# A nanobody against the helical face of acyl carrier protein

An exposed isoleucine sits in the middle of this site on acyl carrier protein from Pseudomonadota, with other hydrophobic side chains beside it and charged ones around the rim. Every structure and binding outcome described here is computed, not measured.

Target sequence: MSESDRLVPKLVSLLEDFTQDWDRDSEAPMTRDTKLLADLGFESIDIIQLLVAIEQDITHKKVPFDQLLMSKGRYVDDLSIGQIADFLAQHTA

Starting nanobody sequence: DVQLVESGGGLVQPGGSLRLSCAASESISDIEFLAWYRQGPGEQRELVAVIFQGGLSLYADSVKGRFTISRDNAKNMVYLLMSNLRPEDTAVYYCNRIDGGPWGQGTQVTVSS

Predicted starting complex, target first:
């Protein structure tokens, strides 16, 4: 089981708390393929509060999230839980 | 402790512009996320714009294309340039770091016809 795979349940738990008051289908399970904007109804700016929560609750240290949010000088269109987990696994020891 | 003091609000007509300022008591160079929030009448405070330590800026959909956040680390200032203002932008605007800190008094922006 990869470190990324171990991170997915932690991210799901955090996202369930983060979105508990949102107008979404809570019966649909969150998976590695679940996208923040398309599936969970995030605005782009909501991502920042999530990133702070990840640093506080999961990594317990700063992570270079500007690298996650930008690819080759362009803002990414969306992020999946799996993409976040893979990124965290690469930047945490 | 970084204290952040907002200024520059006022009464403007729809379509007008304002620049809000946020003066920090200490260096902001190492603060990862600096932000502007706003709170309209009877509403909860909402995040409007954020600027990363590295200069990346993100905006709420409601203000994208009209507002610009910037930071001047040499002067310990954060700015919000607001253009094409609408009545729904009427709010008290606050500057803070995203990971917490005491809220200032804010600066009132009123957009009225």
């Amino acid at each position: 089981m990869s470190e990324s795979d171990r991170l997915v349940p932690k991210l799901v738990s955090l996202l369930e708390d983060f979105t508990q008051d949102w107008d979404r289908d809570s019966e649909a399970p969150m998976t590695r393929d679940t996208k923040l904007l398309a599936d969970l109804g995030f605005e782009s700016i909501d991502i920042i509060q999530l990133l702070v929560a990840i640093e506080q609750d999961i990594t317990h240290k700063k992570v270079p999230f500007d690298q996650l949010l930008m690819s080759k000088g362009r803002y990414v269109d969306d992020l999946s839980i799996g993409q976040i987990a893979d990124f965290l696994a690469q930047h945490t020891a | 402790d970084v204290q952040l003091v907002e200024s520059g609000g006022g009464l403007v007509q729809p379509g007008g512009s304002l620049r809000l300022s946020c003066a920090a008591s200490e260096s902001i160079s190492d603060i990862e996320f600096l932000a502007w929030y706003r709170q309209g009448p009877g509403e909860q405070r909402e995040l409007v714009a954020v600027i990363f330590q590295g200069g990346l800026s993100l905006y709420a959909d409601s203000v994208k294309g009209r507002f610009t956040i910037s930071r001047d680390n040499a002067k310990n200032m954060v700015y919000l340039l607001m253009s094409n203002l609408r009545p729904e932008d009427t709010a008290v605007y606050y500057c803070n770091r995203i990971d917490g800190g005491p809220w200032g008094q804010g600066t009132q922006v009123t957009v009225s016809s």

Residues are numbered sequentially along each chain, not by an antibody scheme. The central isoleucine is target Ile48, which shares a helix with Ile45 and Val52. Binder Phe33, Val50, Phe52, Leu58 and Ile98 initially gather around it. Each trial mutates the reference, meaning the best design so far, and is compared with it.

## The three CDRs around the helix

What happens when CDR1 takes the mutation E32W? The variant scores below the reference. Binder Glu32 rests against target Lys62, near the like charge of Glu55. Tryptophan removes that possible repulsion, yet the complex is no longer modelled reliably. A bulky ring may be a poor match for this charged rim.

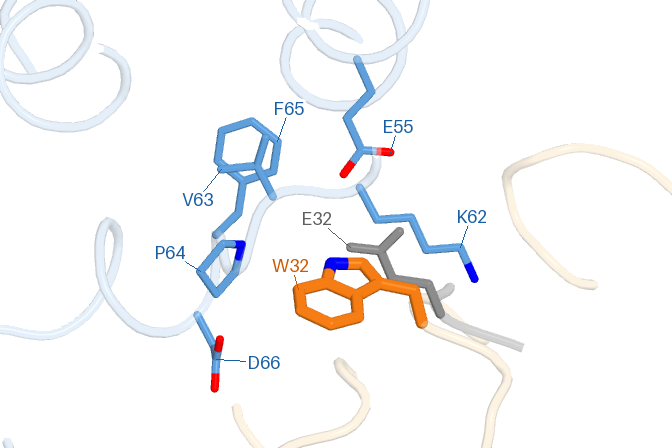
E32W near target Glu55, Lys62 and Asp66, with the old side chain gray, the new one orange and target residues blue. Throughout, dashed lines are the polar contacts of just the one model drawn; the discussion ignores those that don't recur across predictions.

How does F52Y in CDR2 fare? It scores about level with the reference and is not kept. Binder Phe52 touches target Ile48, Asp66 and Leu69, whereas tyrosine retains only Asp66. Binder Leu47, in the framework, gains contact with target Gln49, which may offset the loss.

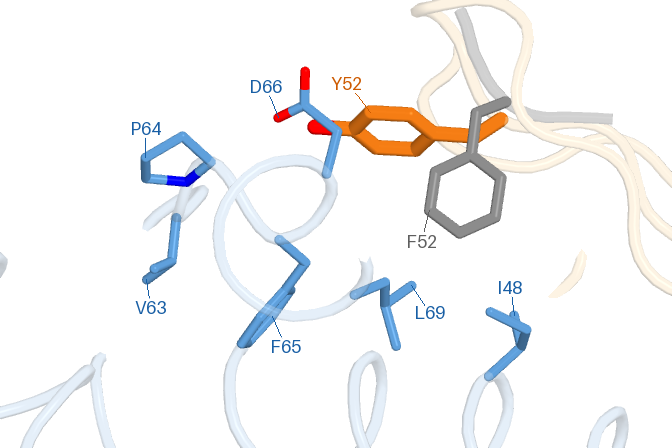
F52Y among target Ile48, Phe65, Asp66 and Leu69.

What does I98N do in CDR3? It is predicted to impair binding. Binder Ile98 lies against target Ile48 and Val52, while the asparagine variant has no dependable placement. Those target side chains offer an amide no hydrogen-bond partner, a likely reason for the decline.

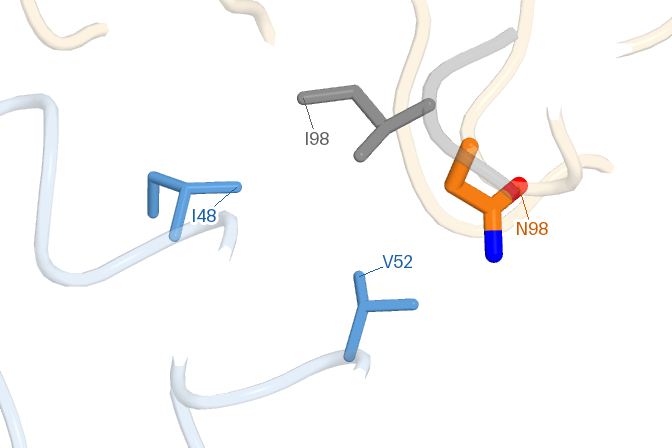
I98N, laid onto the earlier design's pose, beside target Ile48 and Val52.

And I98K, at the same position? This mutation also scores below the reference. Isoleucine's packing against target Ile48 and Val52 gives way to an uncertain pose. Burying a charge on that nonpolar surface is probably costly, and binder Ile98 stays.

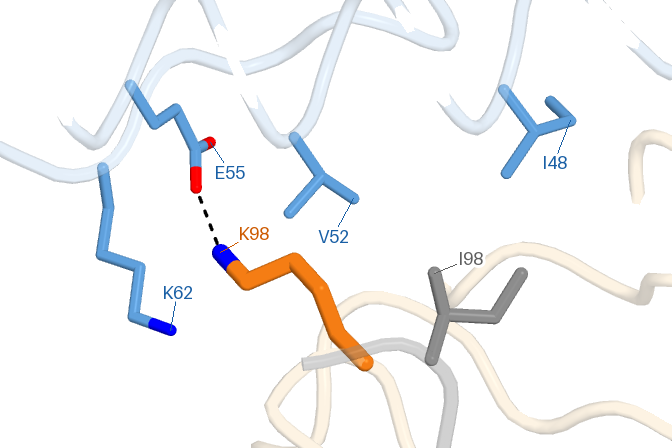
I98K with target Ile48, Val52, Glu55 and Lys62.

What is the effect of Y59K in CDR2? Predicted binding is essentially unchanged, so the reference stands. Binder Tyr59 only grazes target Ile45, and lysine does the same, suggesting that this side chain contributes little to the interface.

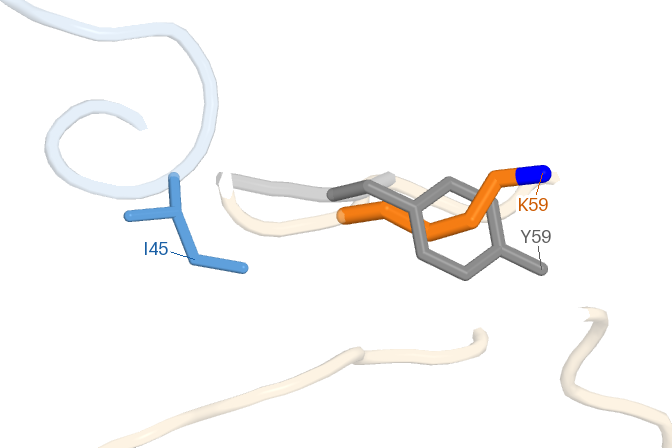
Y59K next to target Ile45.

Where does F33L in CDR1 leave the design? It scores on a par with the reference and is not adopted. Binder Phe33 covers target Ile48 and Val52, but leucine finds no lasting contact. Elsewhere, binder Asp99 gains a salt bridge to target Lys62 and binder Leu47 meets target Gln49, while binder Leu56 leaves target Leu69. Binder Glu32 now lies near target Asp66 instead of Glu55. These gains and losses may cancel.

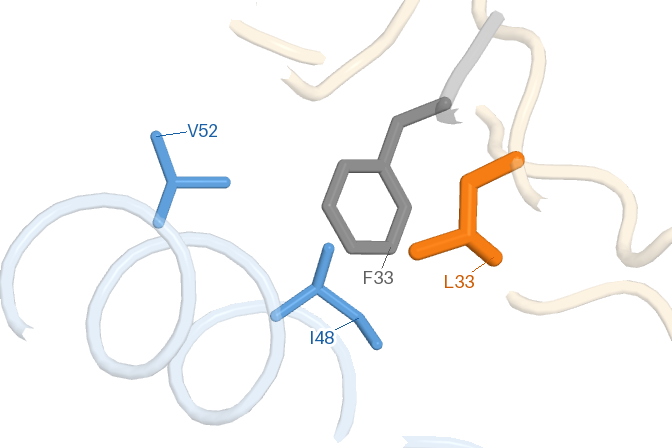
F33L facing target Ile48 and Val52.

How does the design respond to E32I in CDR1? Binding is predicted to suffer. Binder Glu32 leans on target Lys62, but with isoleucine the nanobody cannot be placed with confidence. Taken with the tryptophan result, this suggests that a hydrophobic side chain loses more here than it gains by escaping the charge of target Glu55.

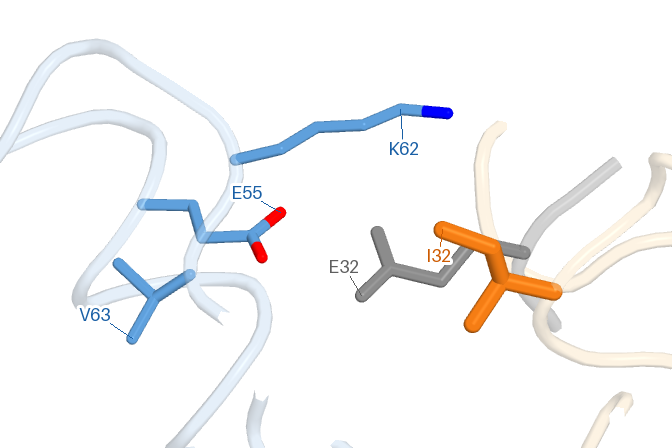
E32I near target Glu55, Lys62 and Val63.

## CDR2 and the hydrophobic patch

What follows when F52M and L58I enter CDR2 together? The pair scores above the reference and replaces it. Binder Met52 keeps the phenylalanine's contacts with target Asp66 and Leu69 and trades Ile48 for Phe65. Binder Ile58 keeps target Ile48, gives up Tyr75 and picks up Ser44 and Ile45. Binder Leu47 also reaches target Gln49. The reshaped hydrophobic surface may fit the patch more closely, but neither mutation can be credited alone.

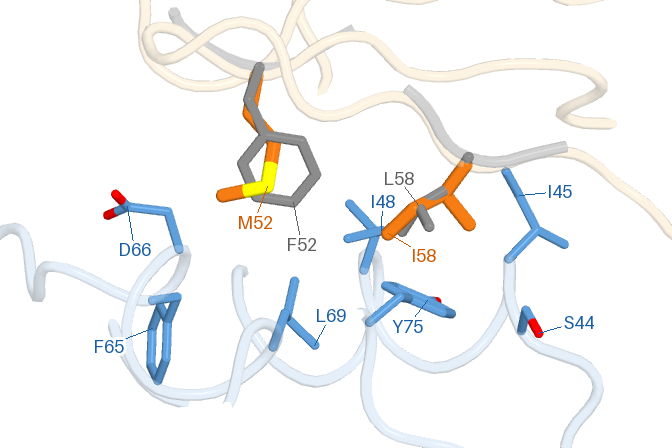
F52M and L58I with target Ser44, Ile45, Ile48, Phe65, Asp66, Leu69 and Tyr75.

What about V50L, also in CDR2? It scores far below the new reference. Binder Val50 sits against target Ile45 and Ile48, and the leucine variant yields no trustworthy pose. Both residues are hydrophobic, so size and shape are the likely cause: this central spot may have no room for a longer side chain.

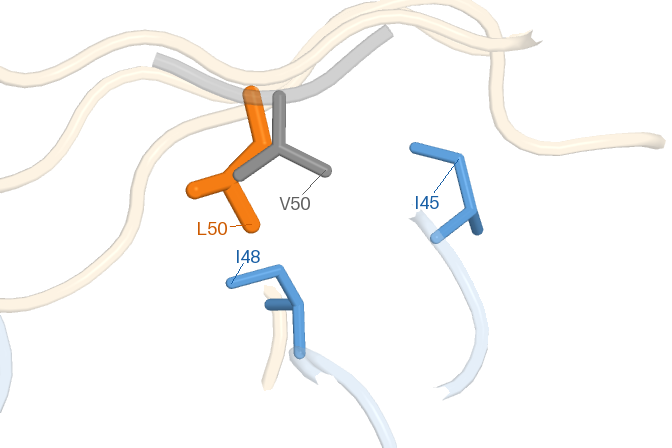
V50L beside target Ile45 and Ile48.

## CDR1 and the loop after the helix

How does E32N compare? It is predicted to impair binding. Binder Glu32 contacts target Lys62 close to Glu55, whereas asparagine hydrogen-bonds to the backbone of target Val63. Binder Val50 also loses touch with target Ile45. The new bond apparently does not repay what is lost with the longer, charged glutamate.

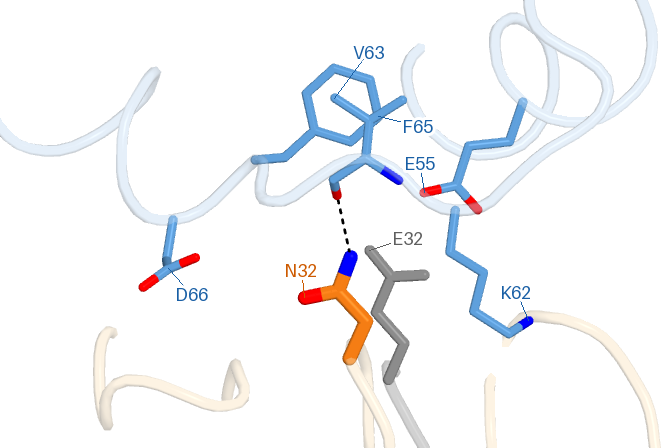
E32N with target Glu55, Lys62, Val63, Phe65 and Asp66.

What comes of D30Q, nearby in CDR1? The variant scores much like the reference, and binder Asp30 is retained. Either residue hydrogen-bonds to target Lys62 through its own backbone, which plausibly explains why swapping the side chain matters so little.

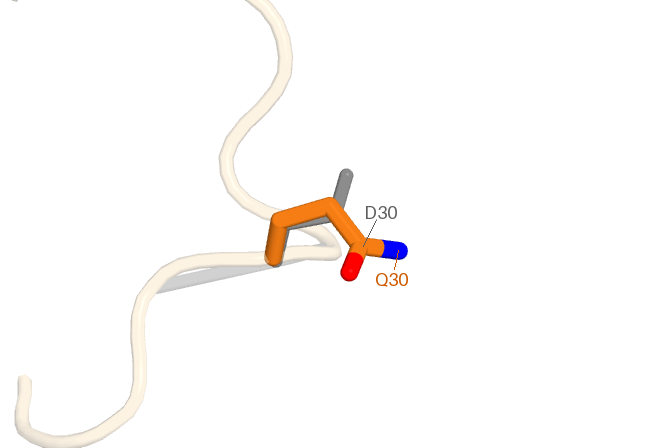
D30Q, with no target residue close enough to be drawn.

## CDR3 and CDR2 at either end of the patch

How does I98V play out in CDR3? It is predicted to improve binding and is carried forward. In the current reference, binder Ile98 touches only target Val52, while valine meets Ile48 as well. Binder Ala60 also comes against target Ile45. Valine is still branched and hydrophobic but one carbon smaller, which may let the nanobody settle closer to the helix.

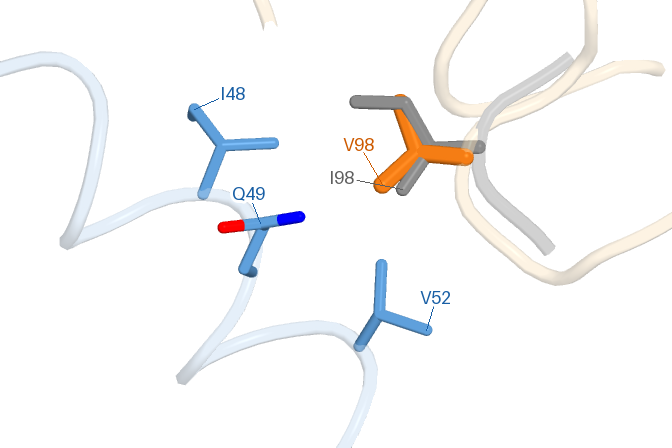
I98V facing target Ile48, Gln49 and Val52.

What does S57T do in CDR2? It scores above the reference and takes its place. Binder Ser57 and Thr57 make the same backbone hydrogen bond to target Tyr75, so the contacts do not explain the gain. Threonine's preference for extended strands might steady this stretch of the binder.

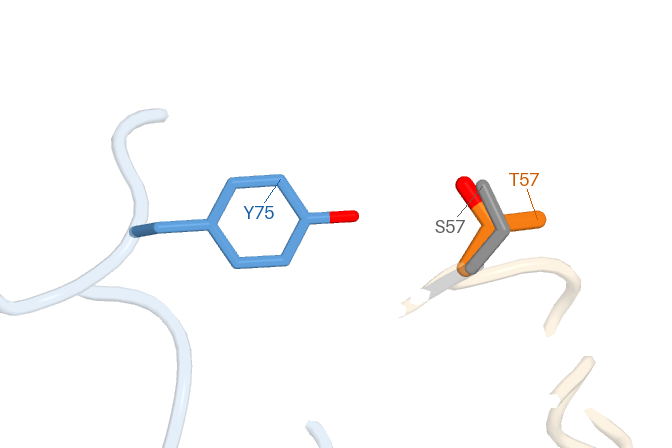
S57T next to target Tyr75.

And I58F, one position along? This mutation is predicted to improve binding and joins the reference. Binder Phe58 preserves the isoleucine's contacts with target Ser44, Ile45 and Ile48 and extends to Leu69 and Tyr75. Binder Lys64 gains a hydrogen bond to target Ser44, although binder Ala60 parts from target Ile45. The broad ring seems to span hydrophobic surface that the smaller side chains cover only in part.

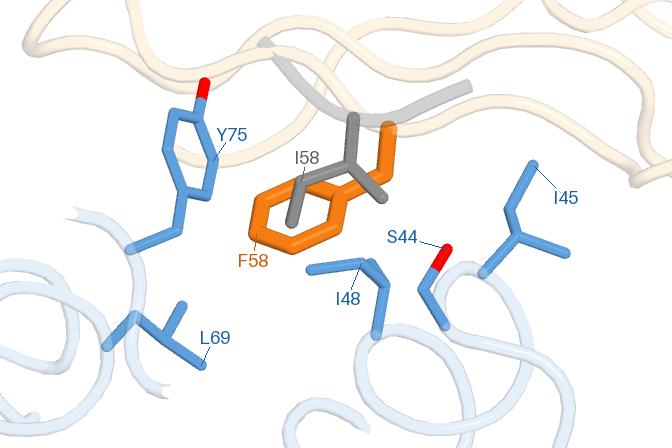
I58F among target Ser44, Ile45, Ile48, Leu69 and Tyr75.

Where does V98Y in CDR3 land? It scores far below the reference. Unlike binder Val98, tyrosine misses target Ile48, lying against Gln49 and Val52. Binder Leu47, Met52 and Phe58 also lose their respective contacts with target Gln49, Asp66 and Tyr75. Such widespread losses suggest that the large ring shifts the whole nanobody.

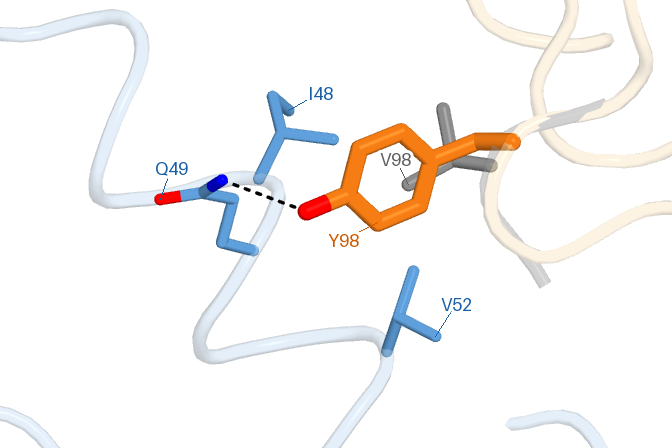
V98Y beside target Ile48, Gln49 and Val52.

## The charged rim and the tyrosine edge

What results from combining E32D in CDR1 with L56I in CDR2? Together they are predicted to impair binding severely. Binder Asp32 stays near target Glu55 and Lys62, adding a salt bridge to the lysine. Binder Ile56 keeps the leucine's contacts with target Met70 and Tyr75 but loses Asp66. Binder Met52 also leaves target Phe65, and binder Lys64 no longer bonds to target Ser44. This trial alone cannot divide the cost between the mutations.

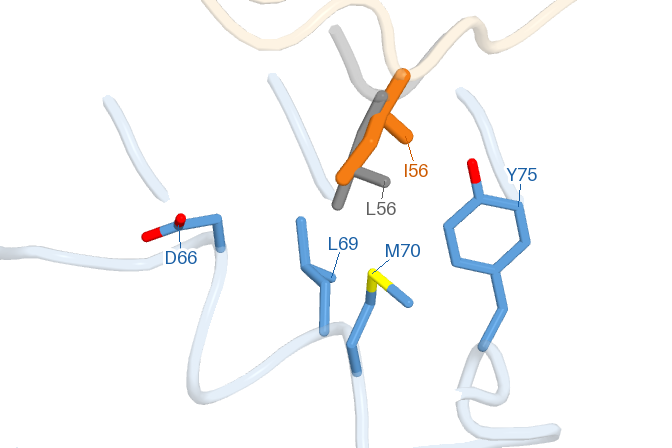
L56I with target Asp66, Leu69, Met70 and Tyr75.

How do T57R and F58D fare together in CDR2? The variant scores far below the reference. Binder Arg57 lacks the threonine's backbone bond to target Tyr75 and makes no stable contact. Binder Asp58 hydrogen-bonds to target Ser44, Tyr75 and the Ile45 backbone, but gives up the ring's packing on Ile48, Leu69 and Tyr75. Binder Glu32, Met52 and Leu56 also lose their respective packing against target Lys62, Phe65 and Asp66. Polar bonds seem a poor exchange for hydrophobic cover, though either mutation could be responsible.

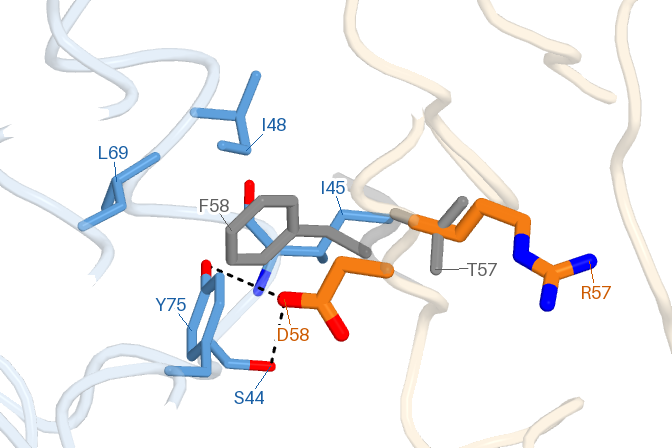
T57R and F58D with target Ser44, Ile45, Ile48, Leu69 and Tyr75.

What does E32D do on its own? It scores below the reference and is dropped. Like binder Glu32, aspartate touches target Lys62 near Glu55, and it even adds a salt bridge to Lys62, so the contacts do not account for the decline. Glutamate's extra length may matter. The fall is smaller than with L56I included, suggesting that L56I adds a cost in that pair.

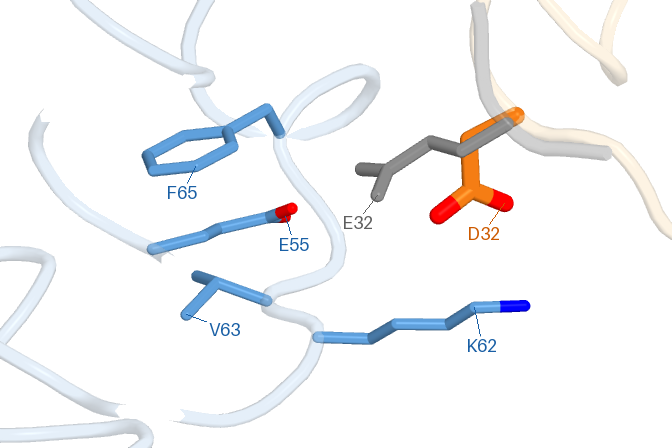
E32D near target Glu55, Lys62, Val63 and Phe65.

## The interface as a whole

The best design carries F52M, S57T, L58F (by way of isoleucine) and I98V. It scores far above the starting nanobody, and its interface is predicted with confidence.

Final nanobody sequence: DVQLVESGGGLVQPGGSLRLSCAASESISDIEFLAWYRQGPGEQRELVAVIMQGGLTFYADSVKGRFTISRDNAKNMVYLLMSNLRPEDTAVYYCNRVDGGPWGQGTQVTVSS

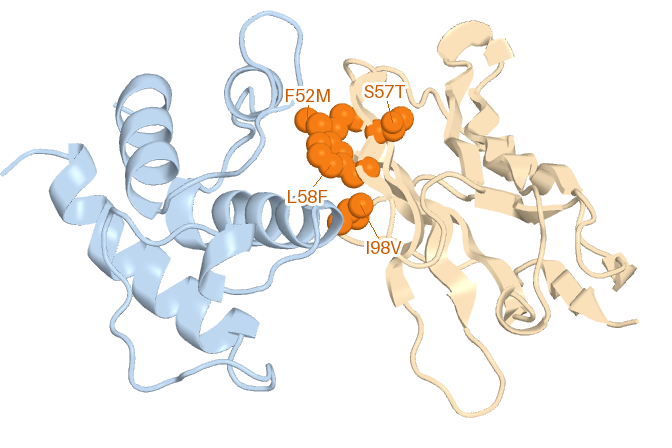
The final complex, with the target pale blue, the binder pale orange and the side chains that differ from the start as orange spheres.

What does this target want from a binder? The predictions favor closely fitted hydrophobic cover over target Ile45, Ile48 and Val52. That means small, branched valines at binder positions 50 and 98, and a phenylalanine at 58 that also reaches target Leu69 and Tyr75. Binder Phe33 and Leu47 add to this cover, although leucine is tolerated at 33. Binder Met52 and Leu56 extend it toward target Phe65 and Met70, with methionine's own contribution untested.

Around the edge, the predictions favor threonine at binder position 57 and glutamate at 32, which outscores every replacement tried despite the nearby target Glu55. Binder positions 30 and 59 appear more forgiving.

They argue against a longer side chain at binder position 50, polar or bulky ones at 98, the charged pair at 57 and 58, and probably isoleucine at 56. On this surface, an added hydrogen bond or salt bridge is not enough by itself to improve predicted binding, especially when hydrophobic packing is lost along the way.